User: A phenylalanine juts from a helix of the bacterial stress protein UspA, near two arginines. How does this nanobody meet it?

Target: MLPRFQHILVPVDLTPKNRVALDIAFELATDNKARVSLLHVTQTINTADETLAFYDRLQQRVRDDLESLSQRFSDAGLAVEVKVPLGQPLKEIVSFAATHQVDLIVMSSHPVDKEDLLQSWGTLSYKVSVACPCPILLMK

Starting binder: QLQLVESGGGLVQAGGSLRLSCTASGSTDLMGWFRQGPGKEREFVAVIFTDDGSTYYVDSVKGRFTISRDNAKNTLYLQMNSLKSEDTAVYYCAADRYNQYQFHYWGKGTRVTVSS

Predicted complex (target, then binder):
Amino acid sequence: MLPRFQHILVPVDLTPKNRVALDIAFELATDNKARVSLLHVTQTINTADETLAFYDRLQQRVRDDLESLSQRFSDAGLAVEVKVPLGQPLKEIVSFAATHQVDLIVMSSHPVDKEDLLQSWGTLSYKVSVACPCPILLMK
Amino acid sequence: QLQLVESGGGLVQAGGSLRLSCTASGSTDLMGWFRQGPGKEREFVAVIFTDDGSTYYVDSVKGRFTISRDNAKNTLYLQMNSLKSEDTAVYYCAADRYNQYQFHYWGKGTRVTVSS
Repeated sequence: MLPRFQHILVPVDLTPKNRVALDIAFELATDNKARVSLLHVTQTINTADETLAFYDRLQQRVRDDLESLSQRFSDAGLAVEVKVPLGQPLKEIVSFAATHQVDLIVMSSHPVDKEDLLQSWGTLSYKVSVACPCPILLMK
Repeated sequence: QLQLVESGGGLVQAGGSLRLSCTASGSTDLMGWFRQGPGKEREFVAVIFTDDGSTYYVDSVKGRFTISRDNAKNTLYLQMNSLKSEDTAVYYCAADRYNQYQFHYWGKGTRVTVSS
């Protein structure tokens, strides 16, 4: 197979279901010699300056987990980076993809409780698929 | 499906105390209290990490509020002392599960009214 992807973005929510997306991203990155970005968006809820210590702690825990997940990529000789922005998941994913020349997004698609205010039409993977211009592989 | 049920809200005079409870239907990794006052945005109050018990508070409640958790009962508490009228709000319990480091689960809230 000819290499078609040079930068693969994997948005990670740190659930066990991400394993499938990470496995597929690893295979594709290996076959294409693609760089990989592991991204987790730490969502903020209307915070004042005094809550920064909490969000710093949260980001560090996320970073530690993403670094651990990145190890298989680096062990295989693939370029991999970890990003943990604060903000809104959809906005940060779309912005990263647009500004870092991402040419494939691989992410998990999870069912959302339809009785939740965060309705199924509002699932992150669906919103990313509508908002991002680059190819997206949804692992269902 | 994790469910969070708050209780303990009510009417209390300024300077008084109130204890909120939140019972989770299953295990959690991060729990916290948020509040929304009249005409205001929802704001952070206090959070606790379940694994090491570390806690974080917004400055306006430090020294007055104490967050704690009973792991055996999957119950989160907020002890509120020296209450002020500005503490009047709907208080929401929030939780994370499976170390996602996001507050994905929310209760319906319990109302606290502080009167003079």

Expert: Hydrophobic binder residues surround that target residue, Phe54, while acidic ones face target Arg57 and Arg61. Every structure and binding effect here comes from computation, not experiment. Numbering is sequential, not an antibody scheme, and "the parent" means the best design so far.

User: Binder Ser54, in CDR2, hydrogen-bonds to target Arg57; His104, in CDR3, has no steady contact. Would Ser54Glu/His104Asn compromise the hold?

Expert: Unlikely; the predicted hold tightens, making this the parent. Binder Glu54 forms a salt bridge with target Arg57, which may help, though neither change is isolated.

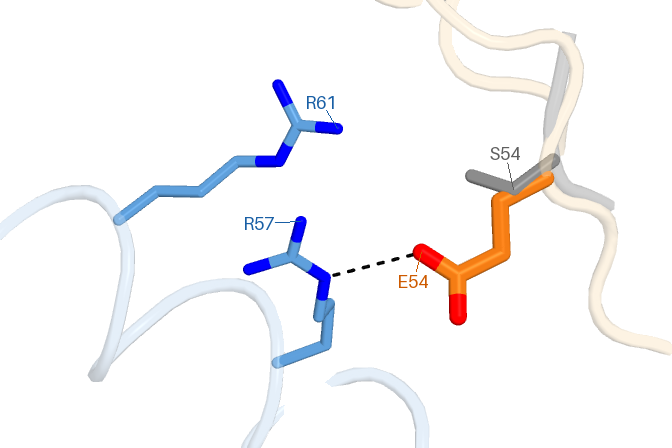
Ser54Glu beside target Arg57 and Arg61, with the old side chain gray, the new orange and the target blue. Throughout, dashed lines are the polar contacts of just the one model drawn; the text counts only contacts that most of the models share.

User: Binder Phe49 and Tyr56 both rest against target Phe54 and Arg57. Is binding gained or reduced with Phe49Leu/Tyr56Lys?

Expert: Greatly reduced, in the prediction. No reliable pose emerges, so lost aromatic packing is only a plausible explanation.

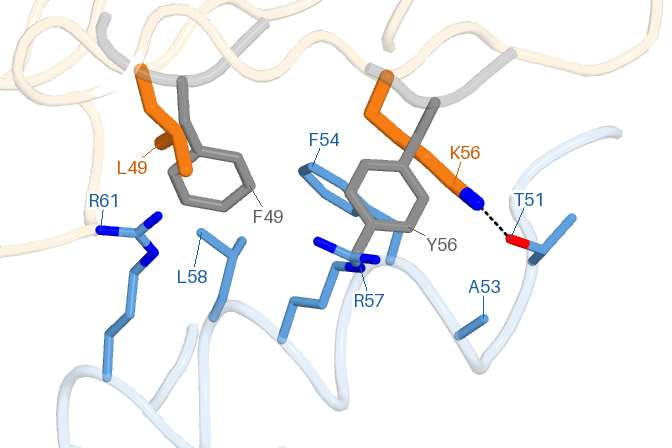
Phe49Leu/Tyr56Lys near target Phe54, Arg57 and Leu58.

User: In CDR3, Tyr101 touches target Leu14, Leu58, Arg61, Val62 and Asp65; binder Tyr105 lacks steady contacts. Is Tyr101Ile/Tyr105Trp a better binder than the parent?

Expert: No, it is predicted to be poorer. The isoleucine lies against target Thr42, Phe54, Tyr55 and Leu58. Losing tyrosine's reach may matter.

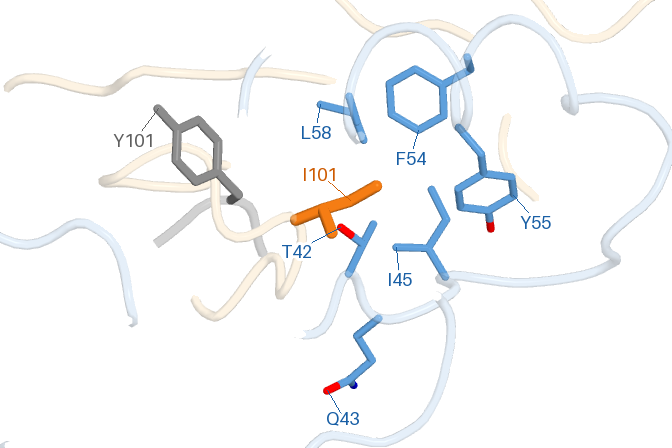
Tyr101Ile near target Thr42, Phe54, Tyr55 and Leu58.

User: Binder Arg97 has no steady partner, and Asn99 grazes target Leu14. Would Arg97Glu/Asn99Lys be worth keeping?

Expert: Yes, predicted binding improves, and it becomes the parent. Neither position gains a partner, so the contacts leave this unexplained.

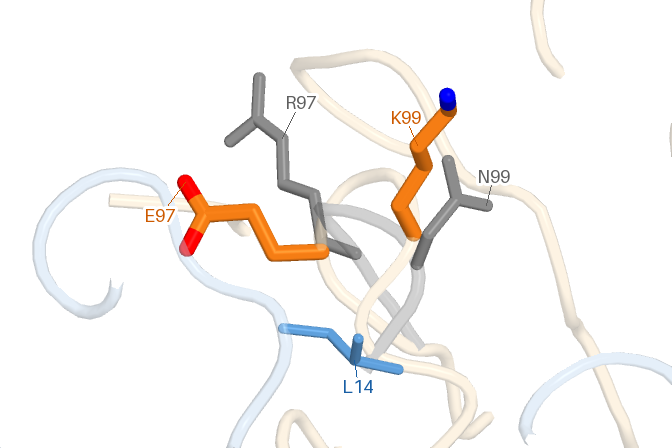
Arg97Glu/Asn99Lys with target Leu14.

User: Binder Asp52 pairs with both target arginines, while Tyr56 covers target Ala53, Phe54 and Arg57. Does Asp52Ser/Tyr56Asn bind better?

Expert: No, far worse, as modelled. Serine loses both salt bridges and asparagine touches only target Phe54, probably weakening charge pairing and packing together.

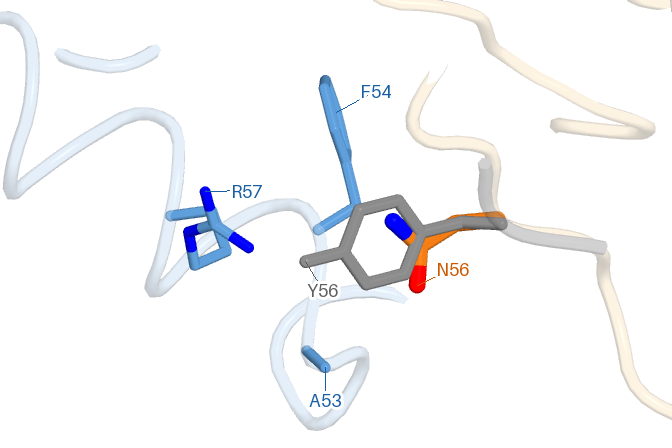
Tyr56Asn beside target Ala53, Phe54 and Arg57.

User: Binder Glu54 and Tyr56 both meet target Arg57. What is the net effect of Glu54Asp/Tyr56Asp?

Expert: A large predicted loss. Both new aspartates pair with target Arg57, but binder Phe49 and Asp52 lose it. Extra charge apparently cannot replace the ring.

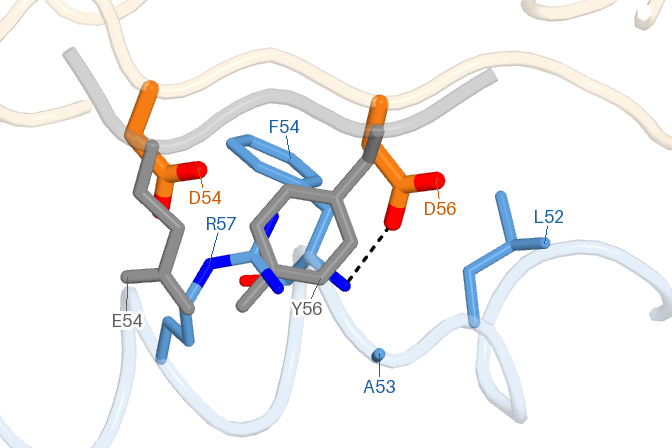
Glu54Asp/Tyr56Asp near target Phe54 and Arg57.

User: Binder Glu54 pairs with target Arg57, and Lys99 brushes target Leu14. Would Glu54Ser/Lys99Gly loosen the hold?

Expert: Unlikely; the computed hold is similar, and the parent stays. Serine and binder Tyr56 hydrogen-bond to target Arg57, perhaps compensating for the lost salt bridge.

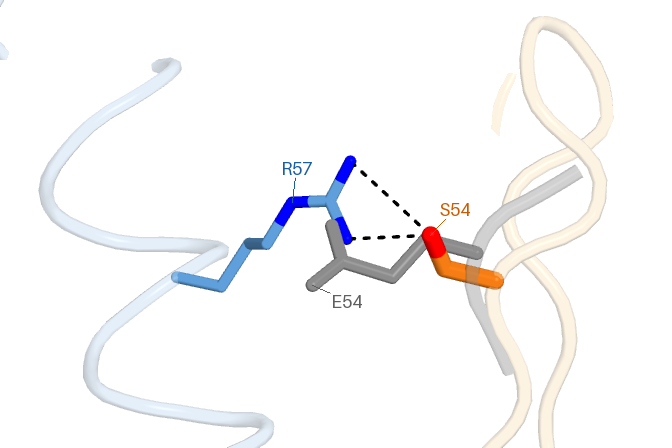
Glu54Ser beside target Arg57.

User: Binder Tyr101 contacts target Leu58, Arg61 and Val62; binder Phe103 contacts target Ile45 and Phe54. Does Tyr101Lys/Phe103Tyr raise or lower binding?

Expert: It sharply lowers predicted binding. Neither replacement keeps a steady contact, suggesting that this largely hydrophobic surface disfavors the more polar pair.

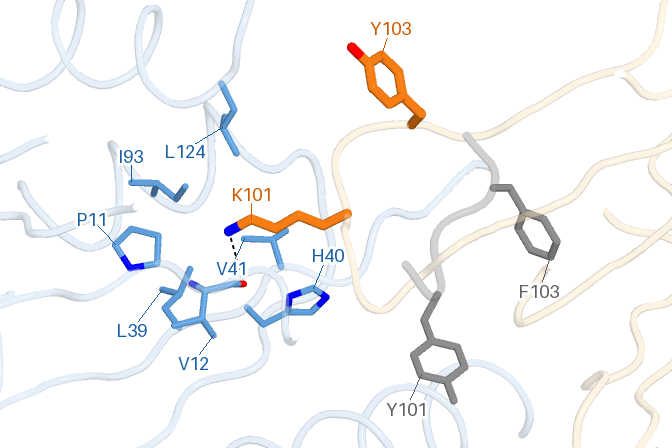
Tyr101Lys/Phe103Tyr with target Val12, His40 and Val41.

User: Binder Tyr56 lies along the target helix, and Gln100 touches target Thr15. Does Tyr56Leu/Gln100Tyr beat the parent?

Expert: No, it is a poorer binder in the model. The new tyrosine adds contacts with target Asp13 and His40, but the leucine keeps only target Arg57. Binder Leu30 and Phe49 also leave target Phe54, probably outweighing the additions.

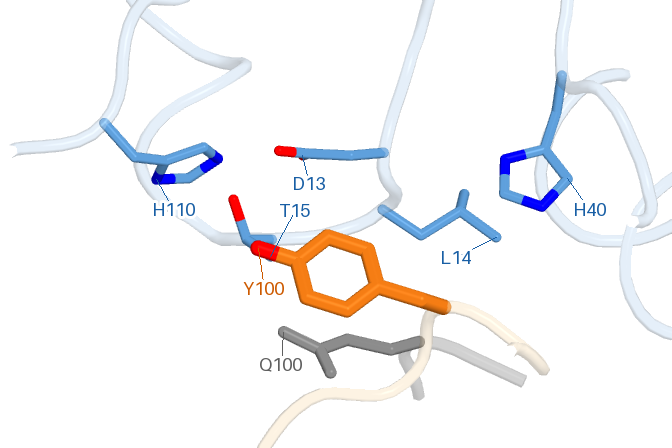
Gln100Tyr near target Asp13, Thr15 and His40.

User: Binder Tyr98 skims target Leu14, near where Gln100 meets target Thr15. Is Tyr98Asp/Gln100Thr worth adopting?

Expert: Not especially; predicted binding barely changes. Aspartate finds no steady partner and threonine makes only glancing contacts, so the original side chains probably contribute little.

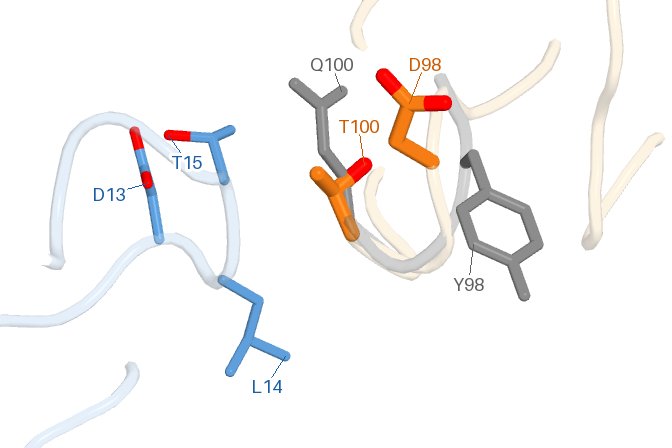
Tyr98Asp/Gln100Thr near target Asp13, Leu14 and Thr15.

User: Binder Thr50 has no lasting contact, whereas Gln100 has target Thr15. Does Thr50Trp/Gln100Ser bind better?

Expert: No, about the same by computation, so the parent stays. Tryptophan finds no partner, while serine meets target Asp13 and His40. Gains nearby may offset lost contacts with the target arginines.

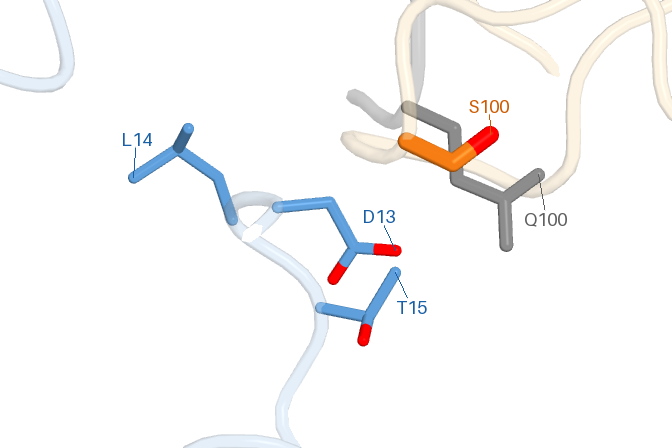
Gln100Ser near target Asp13, Leu14 and Thr15.

User: In CDR1, Leu30 touches target Phe54, while binder Tyr98 grazes target Leu14. What is the net effect of Leu30Ile/Tyr98Gly?

Expert: A predicted gain, and this variant becomes the parent. Isoleucine reaches target Leu58 as well as Phe54. Glycine has no steady contact, but its flexibility may let binder Gln102 form its new hydrogen bond to the backbone of target Gln43. Either change could be responsible.

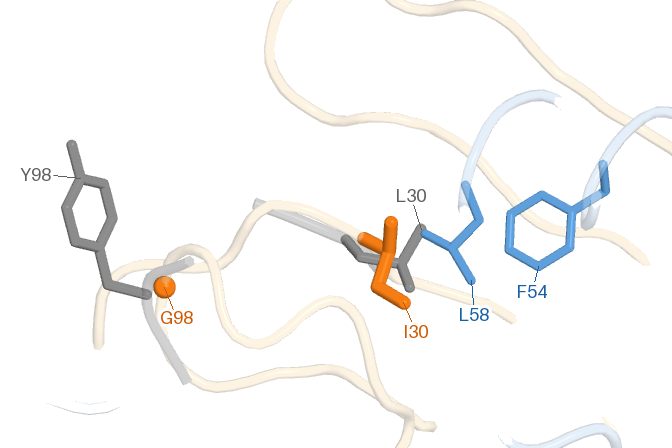
Leu30Ile/Tyr98Gly with target Phe54 and Leu58.

User: Binder Asp51 pairs with target Arg61, and Tyr56 covers target Ala53 and Phe54. Would Asp51Gln/Tyr56Leu compromise the hold?

Expert: Yes, severely, according to the prediction. Leucine touches target Phe54 and Arg57, but binder Phe49 loses both, and glutamine forfeits the salt bridge. Both losses plausibly contribute.

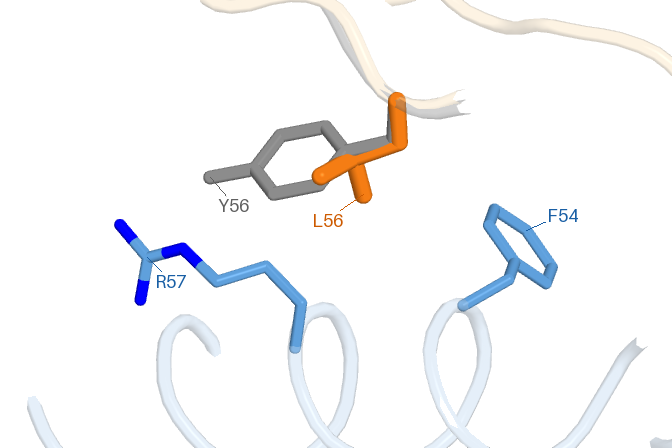
Tyr56Leu beside target Phe54 and Arg57.

User: Binder Asp51 has that salt bridge, and Phe103 leans on target Phe54. Is binding gained or reduced with Asp51Glu/Phe103Trp?

Expert: Predicted binding is greatly reduced. The bridge survives and tryptophan touches target Ile45 and Phe54, so the contacts offer no clear explanation. The larger side chains may fit poorly.

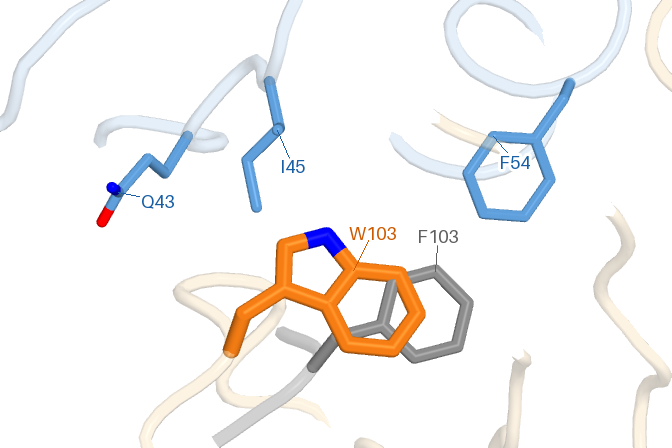
Phe103Trp near target Gln43, Ile45 and Phe54.

User: Binder Lys99 brushes target Leu14 and Asp65, while Phe103 meets target Phe54. Is Lys99Ile/Phe103Arg better than the parent?

Expert: No, it is predicted to be far poorer. The pose shifts, with isoleucine on target Phe54 and arginine pairing with target Asp13. A charge probably suits the ring's hydrophobic site badly.

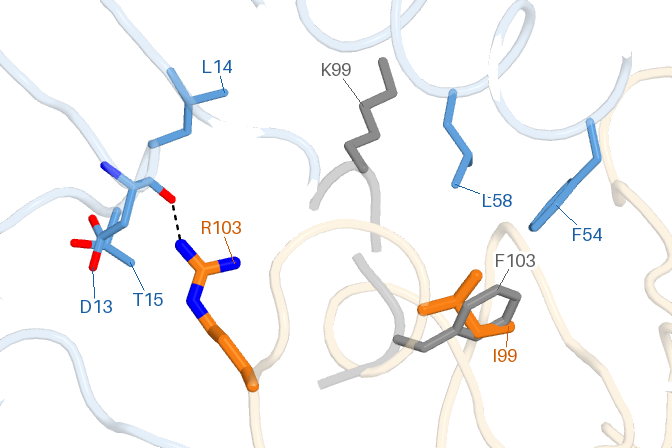
Lys99Ile/Phe103Arg near target Asp13 and Phe54.

User: Binder Gln100 touches target Thr15, and Tyr101 spans target Leu58, Arg61 and Val62. Would Gln100Tyr/Tyr101Ile be worth keeping?

Expert: No, computed binding declines steeply. The new tyrosine adds target Asp13, but isoleucine retains only target Leu58, probably covering too little of the helix.

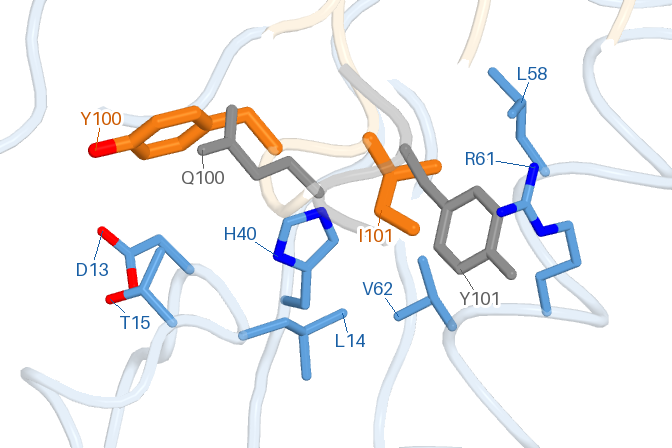
Gln100Tyr/Tyr101Ile near target Thr15, Leu58, Arg61 and Val62.

User: Binder Asp52 pairs with target Arg57, and Gln100 rests on target Thr15. Does Asp52Tyr/Gln100Trp bind better?

Expert: No, it is expected to bind far worse. Tryptophan keeps target Thr15, but tyrosine has no steady partner, pointing to the lost salt bridge as a likely cause.

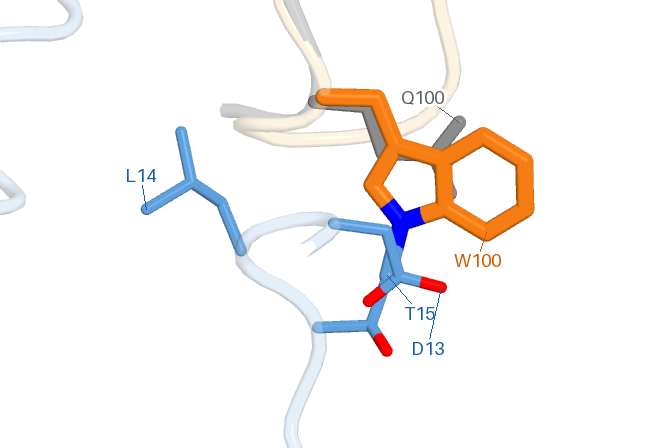
Gln100Trp near target Asp13, Leu14 and Thr15.

User: Which design comes out best?

Expert: The one carrying Leu30Ile/Ser54Glu/Arg97Glu/Tyr98Gly/Asn99Lys/His104Asn. It is predicted to bind far better than the start, with moderate confidence in the modelled interface.

Final binder: QLQLVESGGGLVQAGGSLRLSCTASGSTDIMGWFRQGPGKEREFVAVIFTDDGETYYVDSVKGRFTISRDNAKNTLYLQMNSLKSEDTAVYYCAADEGKQYQFNYWGKGTRVTVSS

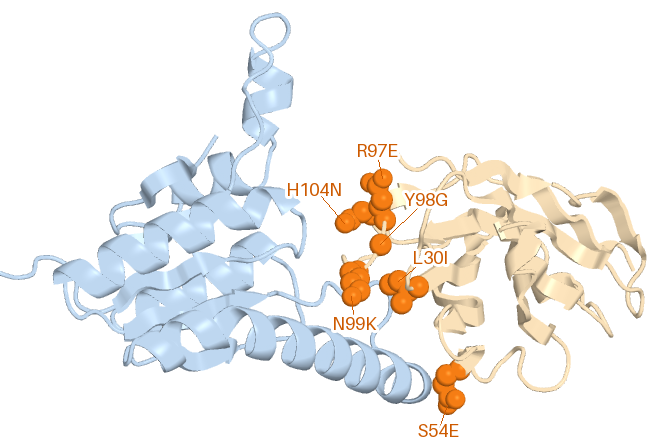
The final complex, with the target pale blue, the binder pale orange and changed side chains as orange spheres.

User: What does this target want from a binder?

Expert: The predictions favor a hydrophobic collar around target Phe54, built from binder Ile30, Phe44, Val47, Phe49, Tyr56 and Phe103. Binder Tyr101 extends it over target Leu58 and Val62, while binder Phe34 and Trp106 cover target Ile45. They also favor acids facing target Arg57 and Arg61, particularly binder Asp51 and Asp52. Binder Gln102 supplies hydrogen bonds to the target backbone, and binder positions 98 to 100 appear more tolerant, accepting small residues.

Because changes come in pairs, individual roles remain inferences. Still, the predictions argue against removing the binder's rings at 56 and 101, making 103 larger or more polar, replacing the aspartates at 51 and 52, or trading aromatic packing for extra charge.